User: How does this 88-residue minibinder sit on its target, DEHA2F13706p?

Target: MGRKLISSGSTFEKEIGYSRAVVVGEMVFVSGTTGYDYTTMEISDNVIEQADQTIRNIENALVEAGSCLQDVVKVTYILPDASEFERCWPTLRKYFGNIKPAATMISAKLADISMKIEIEVIALKVH

Starting design: GNDGEGPSEKNRERMAEILQHALEQFMEEFEKLMKRMMEILEEAEESDDEEEREEALEFIQEMVEGFAERQAKRFKAVIEFAEEEMNQ

Structure prediction before any mutation:
């Protein structure tokens, strides 16, 4: 069972050599993802909207990997402003409330000042 | 007797759910695309600069092409899942 690379075609992926997601056996590793809306080519200035779009982007990567949000076992949240995390809770609960993955939250600067949240997940495909 | 929910029936129900979700995502994103394109066209229409208007149309073309490519990837993934399920 080999390695499968999932690409979104972003410039950043090409410039530094990373994948949107990597599939190894039943495991899916999704790279840190932000709330950029690839349909509108914009990023919201609202952390709640960014969180929602981020998880939608992650779901797209999981689907391309043959997985889904229900398969997520670990999530990491990264916010430059930790005080904004609680505003995201209803959105996080909407997507992960029944899945209850292991979770980490840290505060750290992100690649661009417009990015208010970045999320990374690991999924395990189940049959 | 059994409820008739054997493996192939369960697989068809799962596929229908995945496809329905993908179609819902497509429809939401299409609506957002249309709204964004109309905003860009409205802004370009207010501009006196012909180059600015031409750039807006090129940007819209890039958005539509990107949208089509992303949706094709989404539905290809759904089909690949179906093929894997049918080979079990």
């Amino acid at each position: 069972m080999g390695r499968k690379l999932i690409s979104s075609g972003s410039t950043f992926e090409k410039e530094i050599g990373y994948s949107r997601a990597v599939v190894v056996g039943e495991m899916v590793f999704v790279s840190g993802t932000t709330g950029y809306d690839y349909t509108t080519m914009e990023i919201s200035d609202n952390v709640i909207e960014q969180a929602d779009q981020t998880i939608r982007n992650i779901e797209n990567a999981l689907v391309e990997a043959g997985s889904c949000l229900q398969d997520v076992v670990k999530v990491t949240y990264i916010l430059p402003d930790a005080s904004e995390f609680e505003r995201c809770w209803p959105t996080l609960r909407k997507y992960f409330g029944n899945i209850k993955p292991a979770a980490t939250m840290i505060s750290a600067k992100l690649a661009d000042i417009s990015m208010k949240i970045e999320i990374e997940v690991i999924a395990l495909k189940v049959h | 007797g059994n409820d008739g929910e054997g493996p192939s029936e369960k697989n068809r129900e799962r596929m229908a759910e995945i496809l329905q979700h993908a179609l819902e995502q497509f429809m939401e994103e299409f609506e957002k695309l249309m709204k964004r394109m109309m905003e860009i066209l409205e802004e370009a229409e207010e501009s006196d600069d012909e180059e600015e208007r031409e750039e807006a149309l090129e940007f819209i073309q890039e958005m539509v092409e990107g949208f089509a490519e992303r949706q094709a990837k989404r539905f290809k993934a759904v089909i690949e899942f179906a093929e894997e399920e049918m080979n079990q």

Reply: Two helices meet the target. On the first, Glu28, Lys32 and Arg36 form salt bridges with target Arg56, Asp37 and Glu42, respectively. On the second, Phe59 and Met63 rest against target Met41, Arg70 against target Tyr38, and Ala77 against target Val63 and Glu64. All structures and binding outcomes here are predictions, with no measurements behind them.

User: What does Lys32→Asn + Arg74→Asn + Glu80→Gln do to the binder?

Reply: It is predicted to bind far worse and has no reliable pose. Asparagine may be too short to replace Lys32's salt bridge or Arg74's hydrogen bond to target Asn60.

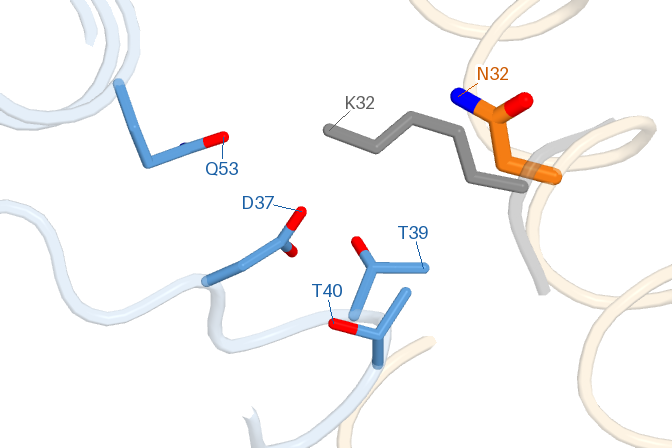
Lys32→Asn overlaid on the earlier pose near target Asp37 and Gln53, with the old side chain gray, the new orange and target residues blue. Dashes in these pictures mark polar contacts in a single prediction; only those that persist from model to model count as bonds in the text.

User: And Glu29→Asp + Arg36→Lys + Met63→Ile?

Reply: This is a poorer predicted binder than the start. Lys36 keeps the salt bridge to target Glu42 but loses packing there, while Ile63 loses target Thr40, suggesting a looser fit.

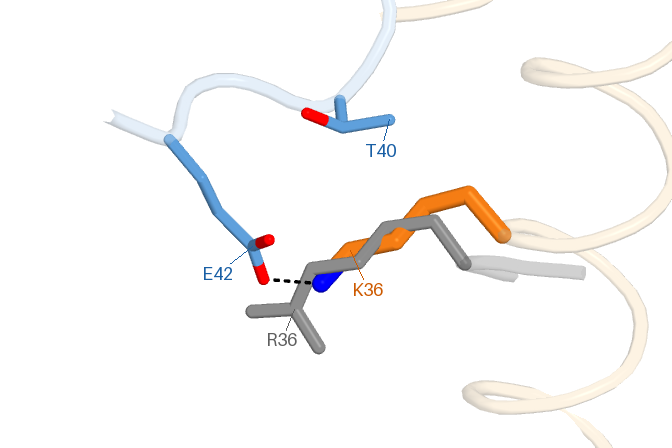
Arg36→Lys near target Thr40 and Glu42.

User: His21→Asn + Phe59→Leu + Arg70→Glu?

Reply: The variant is predicted to bind far worse and cannot be placed confidently. Reversing the charge of Arg70, which donates a hydrogen bond to target Tyr38's backbone, is one possible cause.

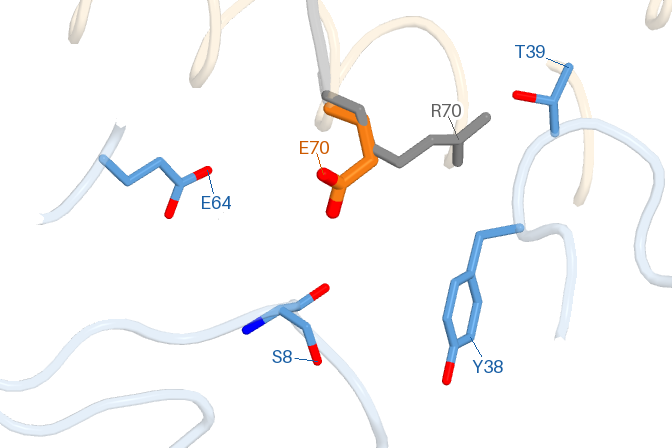
Arg70→Glu near target Tyr38 and Thr39.

User: What about His21→Arg?

Reply: It is predicted to bind better and becomes the best design so far. A hydrogen bond to target Glu59 becomes a salt bridge with packing, apparently outweighing repulsion from nearby target Arg56. Binder Arg14 and Lys73 also gain salt bridges to target Asp71 and Glu64.

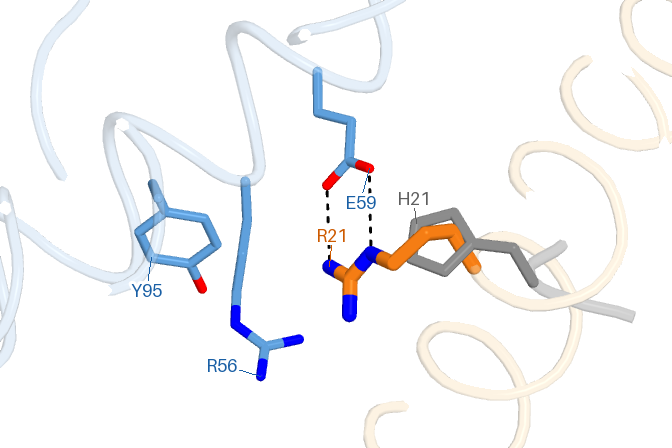
His21→Arg near target Arg56 and Glu59.

User: Building on that, Phe59→Arg + Ala77→Pro?

Reply: That gives a far poorer predicted binder, without a dependable pose. Proline plausibly disrupts the helix where Ala77 meets target Val63 and Glu64, though neither mutation is isolated.

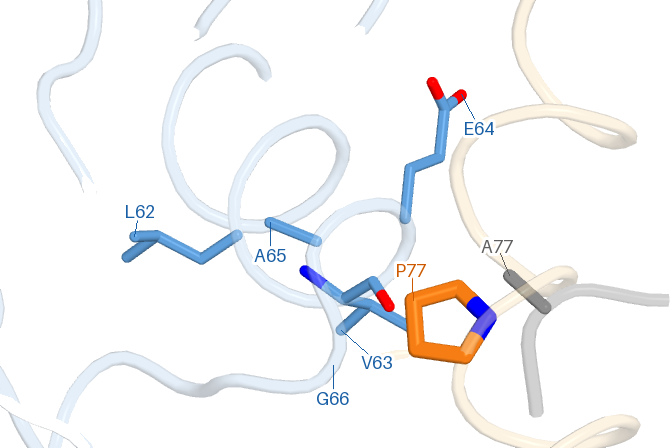
Ala77→Pro overlaid on the earlier pose near target Val63 and Glu64.

User: Glu28→Gln?

Reply: It is predicted to bind about equally well, so Glu28 stays. The salt bridge to target Arg56 disappears, perhaps offset by binder Gln25 packing there and hydrogen-bonding to target Glu59.

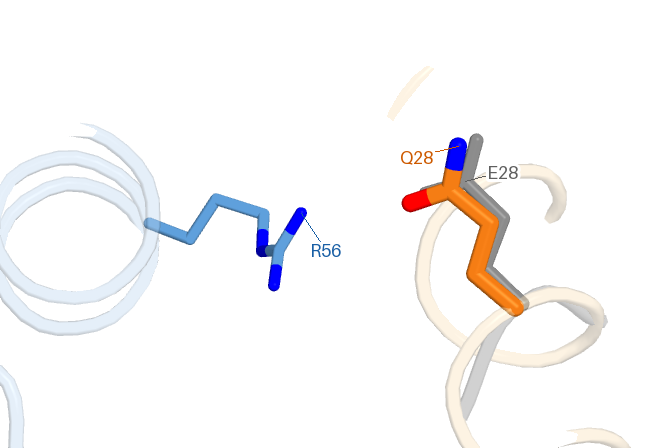
Glu28→Gln near target Arg56.

User: How does Gln25→Tyr + Ala77→Ile fare?

Reply: It is predicted to bind worse. Tyr25 trades a hydrogen bond to target Asn60 for packing against target Arg56, while the bulkier Ile77 reaches no new partners.

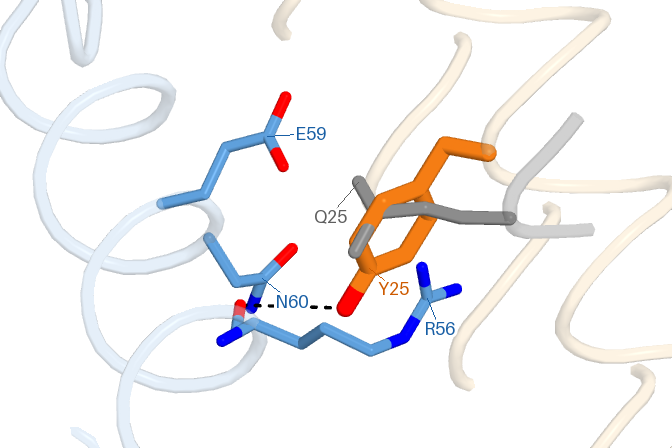
Gln25→Tyr near target Arg56 and Asn60.

User: Arg14→Asn + Lys73→Phe + Phe81→Tyr?

Reply: A far poorer predicted binder results. The pose shifts, the neutral replacements lose the salt bridges to target Asp71 and Glu64, and Tyr81 gives up phenylalanine's contact with target Gly66.

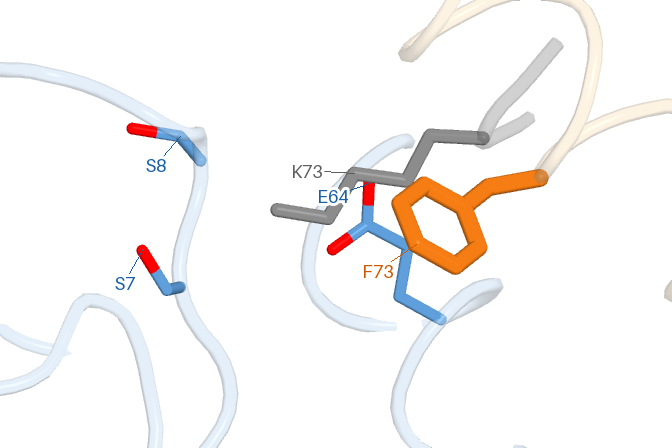
Lys73→Phe near target Ser7 and Glu64.

User: And Phe59→Trp + Arg70→Leu?

Reply: This variant is predicted to bind worse. Trp59 still lies against target Met41, but Leu70 loses both packing and hydrogen bonding with target Tyr38, making it the likelier cause.

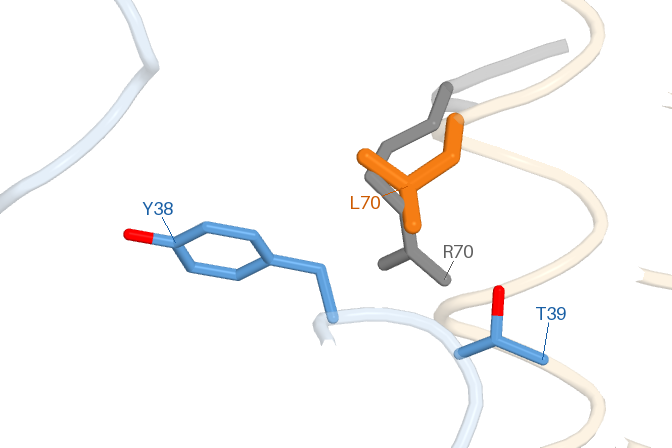
Arg70→Leu near target Tyr38 and Thr39.

User: What about Glu29→Thr?

Reply: It is predicted to bind far worse. Either residue only grazes target Thr39, so the contacts do not explain why.

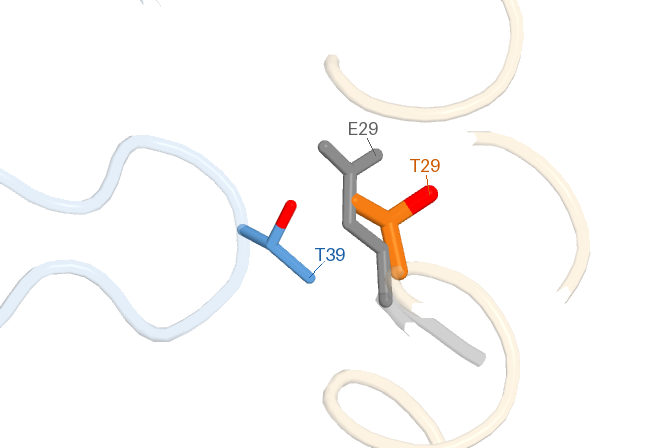
Glu29→Thr near target Thr39.

User: Arg70→Gly + Val78→Ala?

Reply: This is a poorer predicted binder. Glycine has no side chain to reach target Tyr38 and may loosen the helix. Position 78 stays marginal, while binder Arg14 loses its salt bridge.

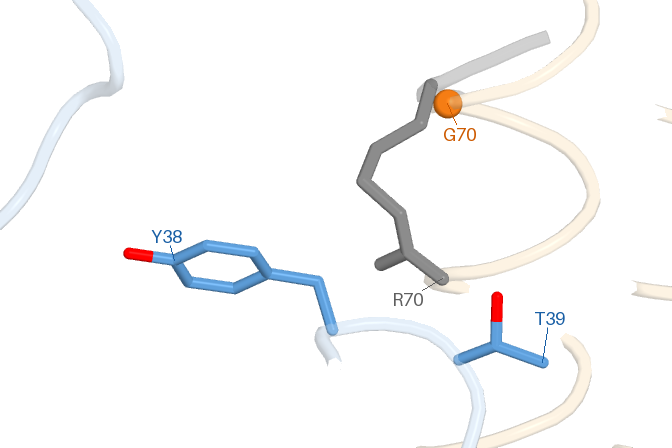
Arg70→Gly near target Tyr38 and Thr39.

User: Glu17→Lys + Arg74→Tyr + Ala77→Ser?

Reply: It is predicted to bind far worse, with no trustworthy pose. Losing Arg74's hydrogen bond to target Asn60 could matter, as could putting polar serine beside target Val63.

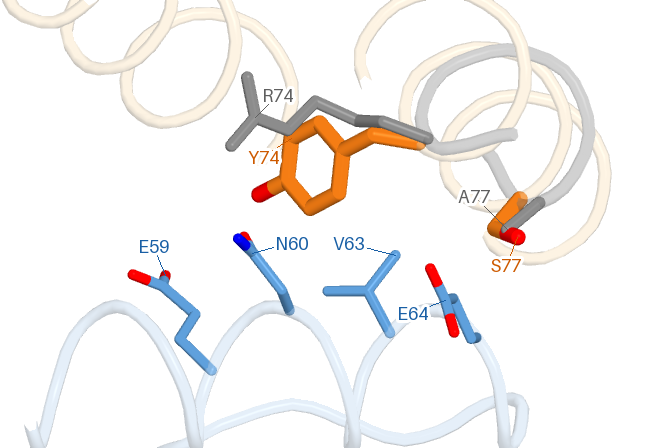
Arg74→Tyr + Ala77→Ser near target Asn60, Val63 and Glu64.

User: How about Glu17→Tyr + Arg36→Lys + Lys73→Arg?

Reply: This is a better predicted binder, and all three mutations join Arg21 in the best design so far. Where Glu17 only brushes target Gln70, tyrosine hydrogen-bonds to it and packs against both it and target Cys68. Arg73 gives up target Glu64 but engages the backbone of target Ser7 and Ser8, while Lys36 keeps its salt bridge. Their individual contributions are not separated here.

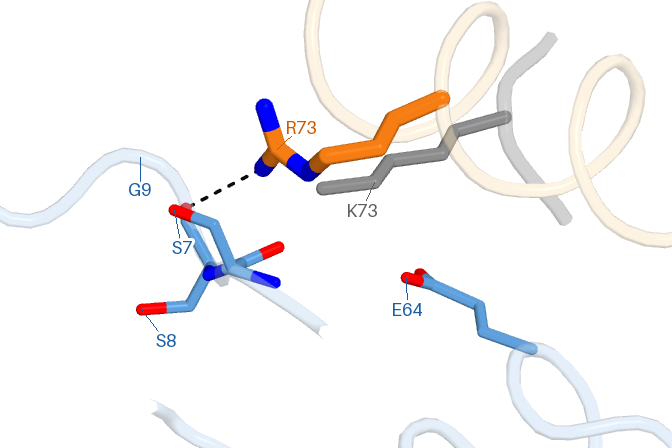
Lys73→Arg near target Ser7, Ser8 and Glu64.

User: Phe59→Arg + Val78→Ala?

Reply: The variant is predicted to bind better and becomes the best design so far. Position 59 exchanges packing against target Met41 for a salt bridge to target Glu42 and a hydrogen bond to target Thr40's backbone. Ala78 makes no lasting contact, though it may contribute indirectly. This also points to proline as the problem in the earlier Arg59 variant.

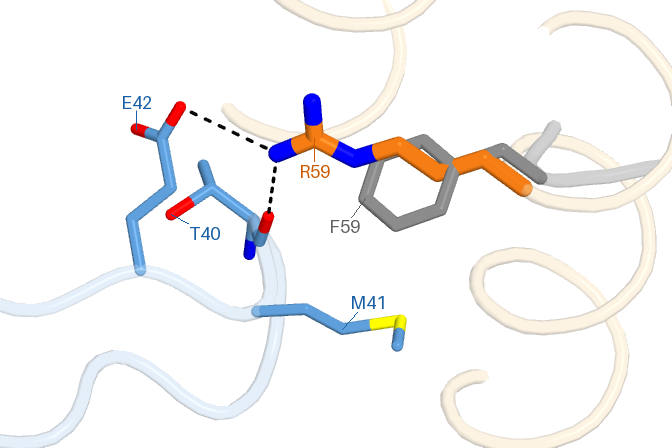
Phe59→Arg near target Thr40, Met41 and Glu42.

User: Gln25→Asn + Leu33→Phe + Phe81→Leu?

Reply: It is predicted to bind far worse. The pose shifts, and the shorter Asn25 loses glutamine's hold on target Asn60 and Val63. Positions 33 and 81 keep their partners, so lost reach at 25 is a plausible cause.

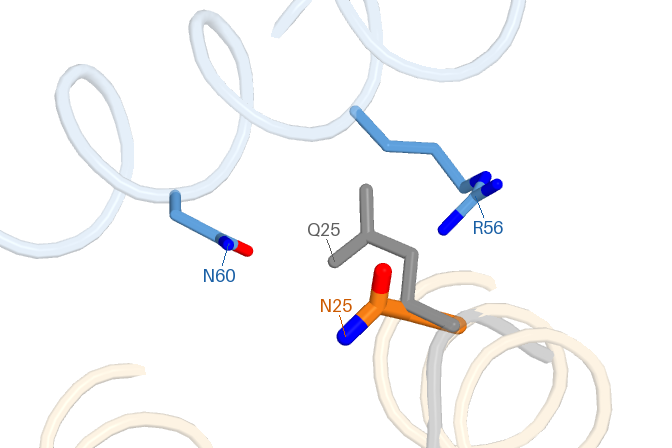
Gln25→Asn near target Arg56 and Asn60, with the old binder overlaid on the new pose.

User: What does Arg73→Lys do?

Reply: It makes a far poorer predicted binder. Lysine regains the salt bridge to target Glu64 and bonds to target Ser7, but leaves target Ser8, while binder Gln25 loses packing and binder Glu29 its hydrogen bond to target Asn60. This isolates arginine's value here: its broad guanidinium group may steady the pose against the loop.

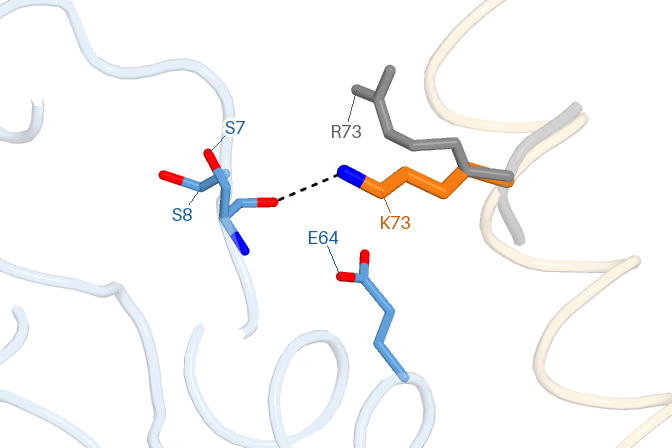
Arg73→Lys near target Ser7, Ser8 and Glu64, with the old binder overlaid on the new pose.

User: Gln25→Asn + Glu29→Asp + Gly66→Asn?

Reply: That variant is predicted to bind worse. The shortened residues 25 and 29 leave target Asn60 for target Arg56, Asn66 only skims target Met41, and Tyr17 loses its hydrogen bond. The new polar contacts apparently do not compensate.

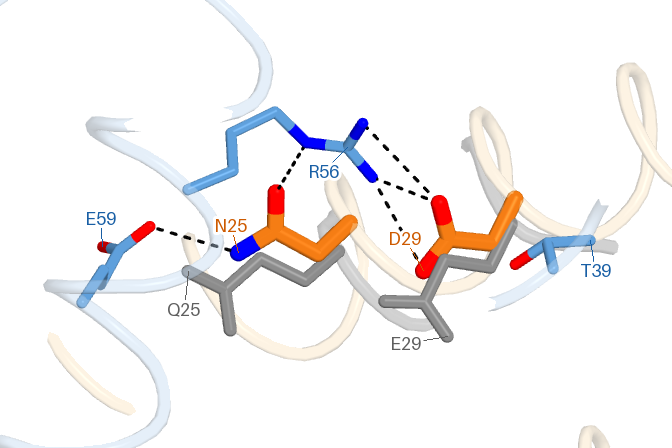
Gln25→Asn + Glu29→Asp near target Arg56 and Glu59, with the old binder overlaid on the new pose.

User: And Gln25→Asn + Glu62→Gln + Arg70→Ile?

Reply: It is a far poorer predicted binder. Ile70 still touches target Tyr38 but cannot supply arginine's hydrogen bonds. Gln62 loses target Met41, and Asn25 scarcely reaches target Asn60.

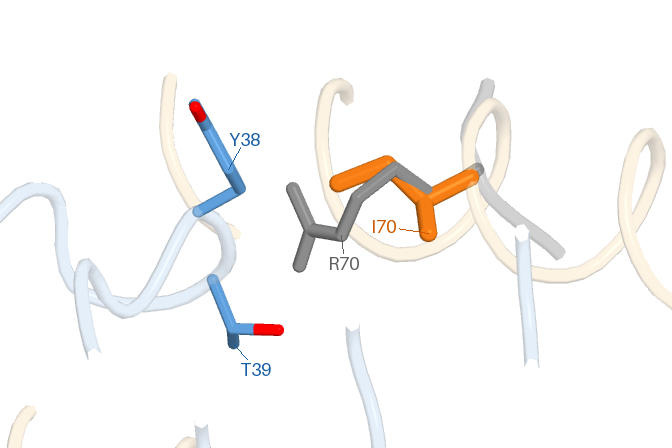
Arg70→Ile near target Tyr38 and Thr39, with the old binder overlaid on the new pose.

User: Arg70→Leu + Phe81→Leu?

Reply: This one is predicted to bind far worse. Leu81 adds packing against target Val63 and Ser67, but nonpolar Leu70 loses the hydrogen bonds to target Tyr38 and Thr39. Binder Arg14 and Tyr17 lose hydrogen bonds too.

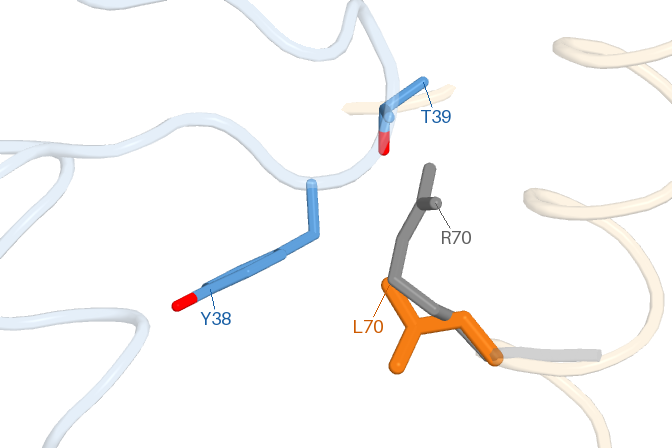
Arg70→Leu near target Tyr38 and Thr39, with the old binder overlaid on the new pose.

User: Which design is best overall?

Reply: The one carrying Glu17→Tyr + His21→Arg + Arg36→Lys + Phe59→Arg + Lys73→Arg + Val78→Ala. It is predicted to bind far better than the start, with a confidently modelled interface.

Final design: GNDGEGPSEKNRERMAYILQRALEQFMEEFEKLMKKMMEILEEAEESDDEEEREEALERIQEMVEGFAERQARRFKAAIEFAEEEMNQ

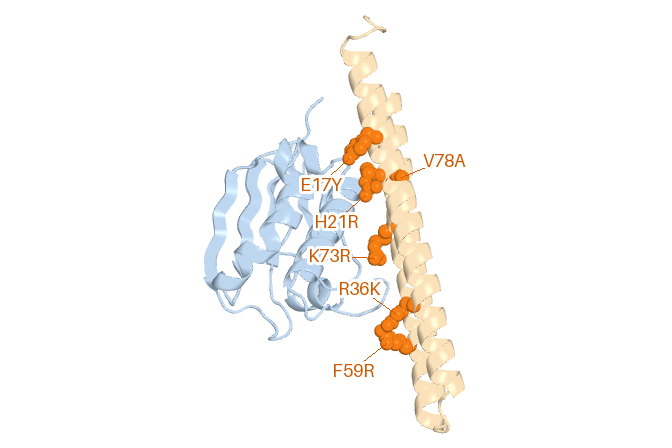
The final complex, with the target pale blue, the binder pale orange and side chains that differ from the start as orange spheres.

User: What does this target want from a binder?

Reply: The predictions favor long polar side chains that reach its acidic residues and loop backbones. Single mutations support Arg21 beside target Glu59, Arg73 against target Ser8, and glutamate over threonine at binder position 29. Combined mutations suggest Tyr17 against target Cys68 and Gln70, Arg59 beside target Glu42, Arg70 at target Tyr38, and Gln25 and Arg74 at target Asn60. Binder Lys32 and Lys36 supply further salt bridges, while Met63, Ala77 and Phe81 provide nonpolar packing.

The predictions disfavor shortening binder residues 25, 29 or 73, replacing Arg70 with a nonpolar or acidic residue, and putting proline in the second helix, although much of that evidence comes from mutations made together.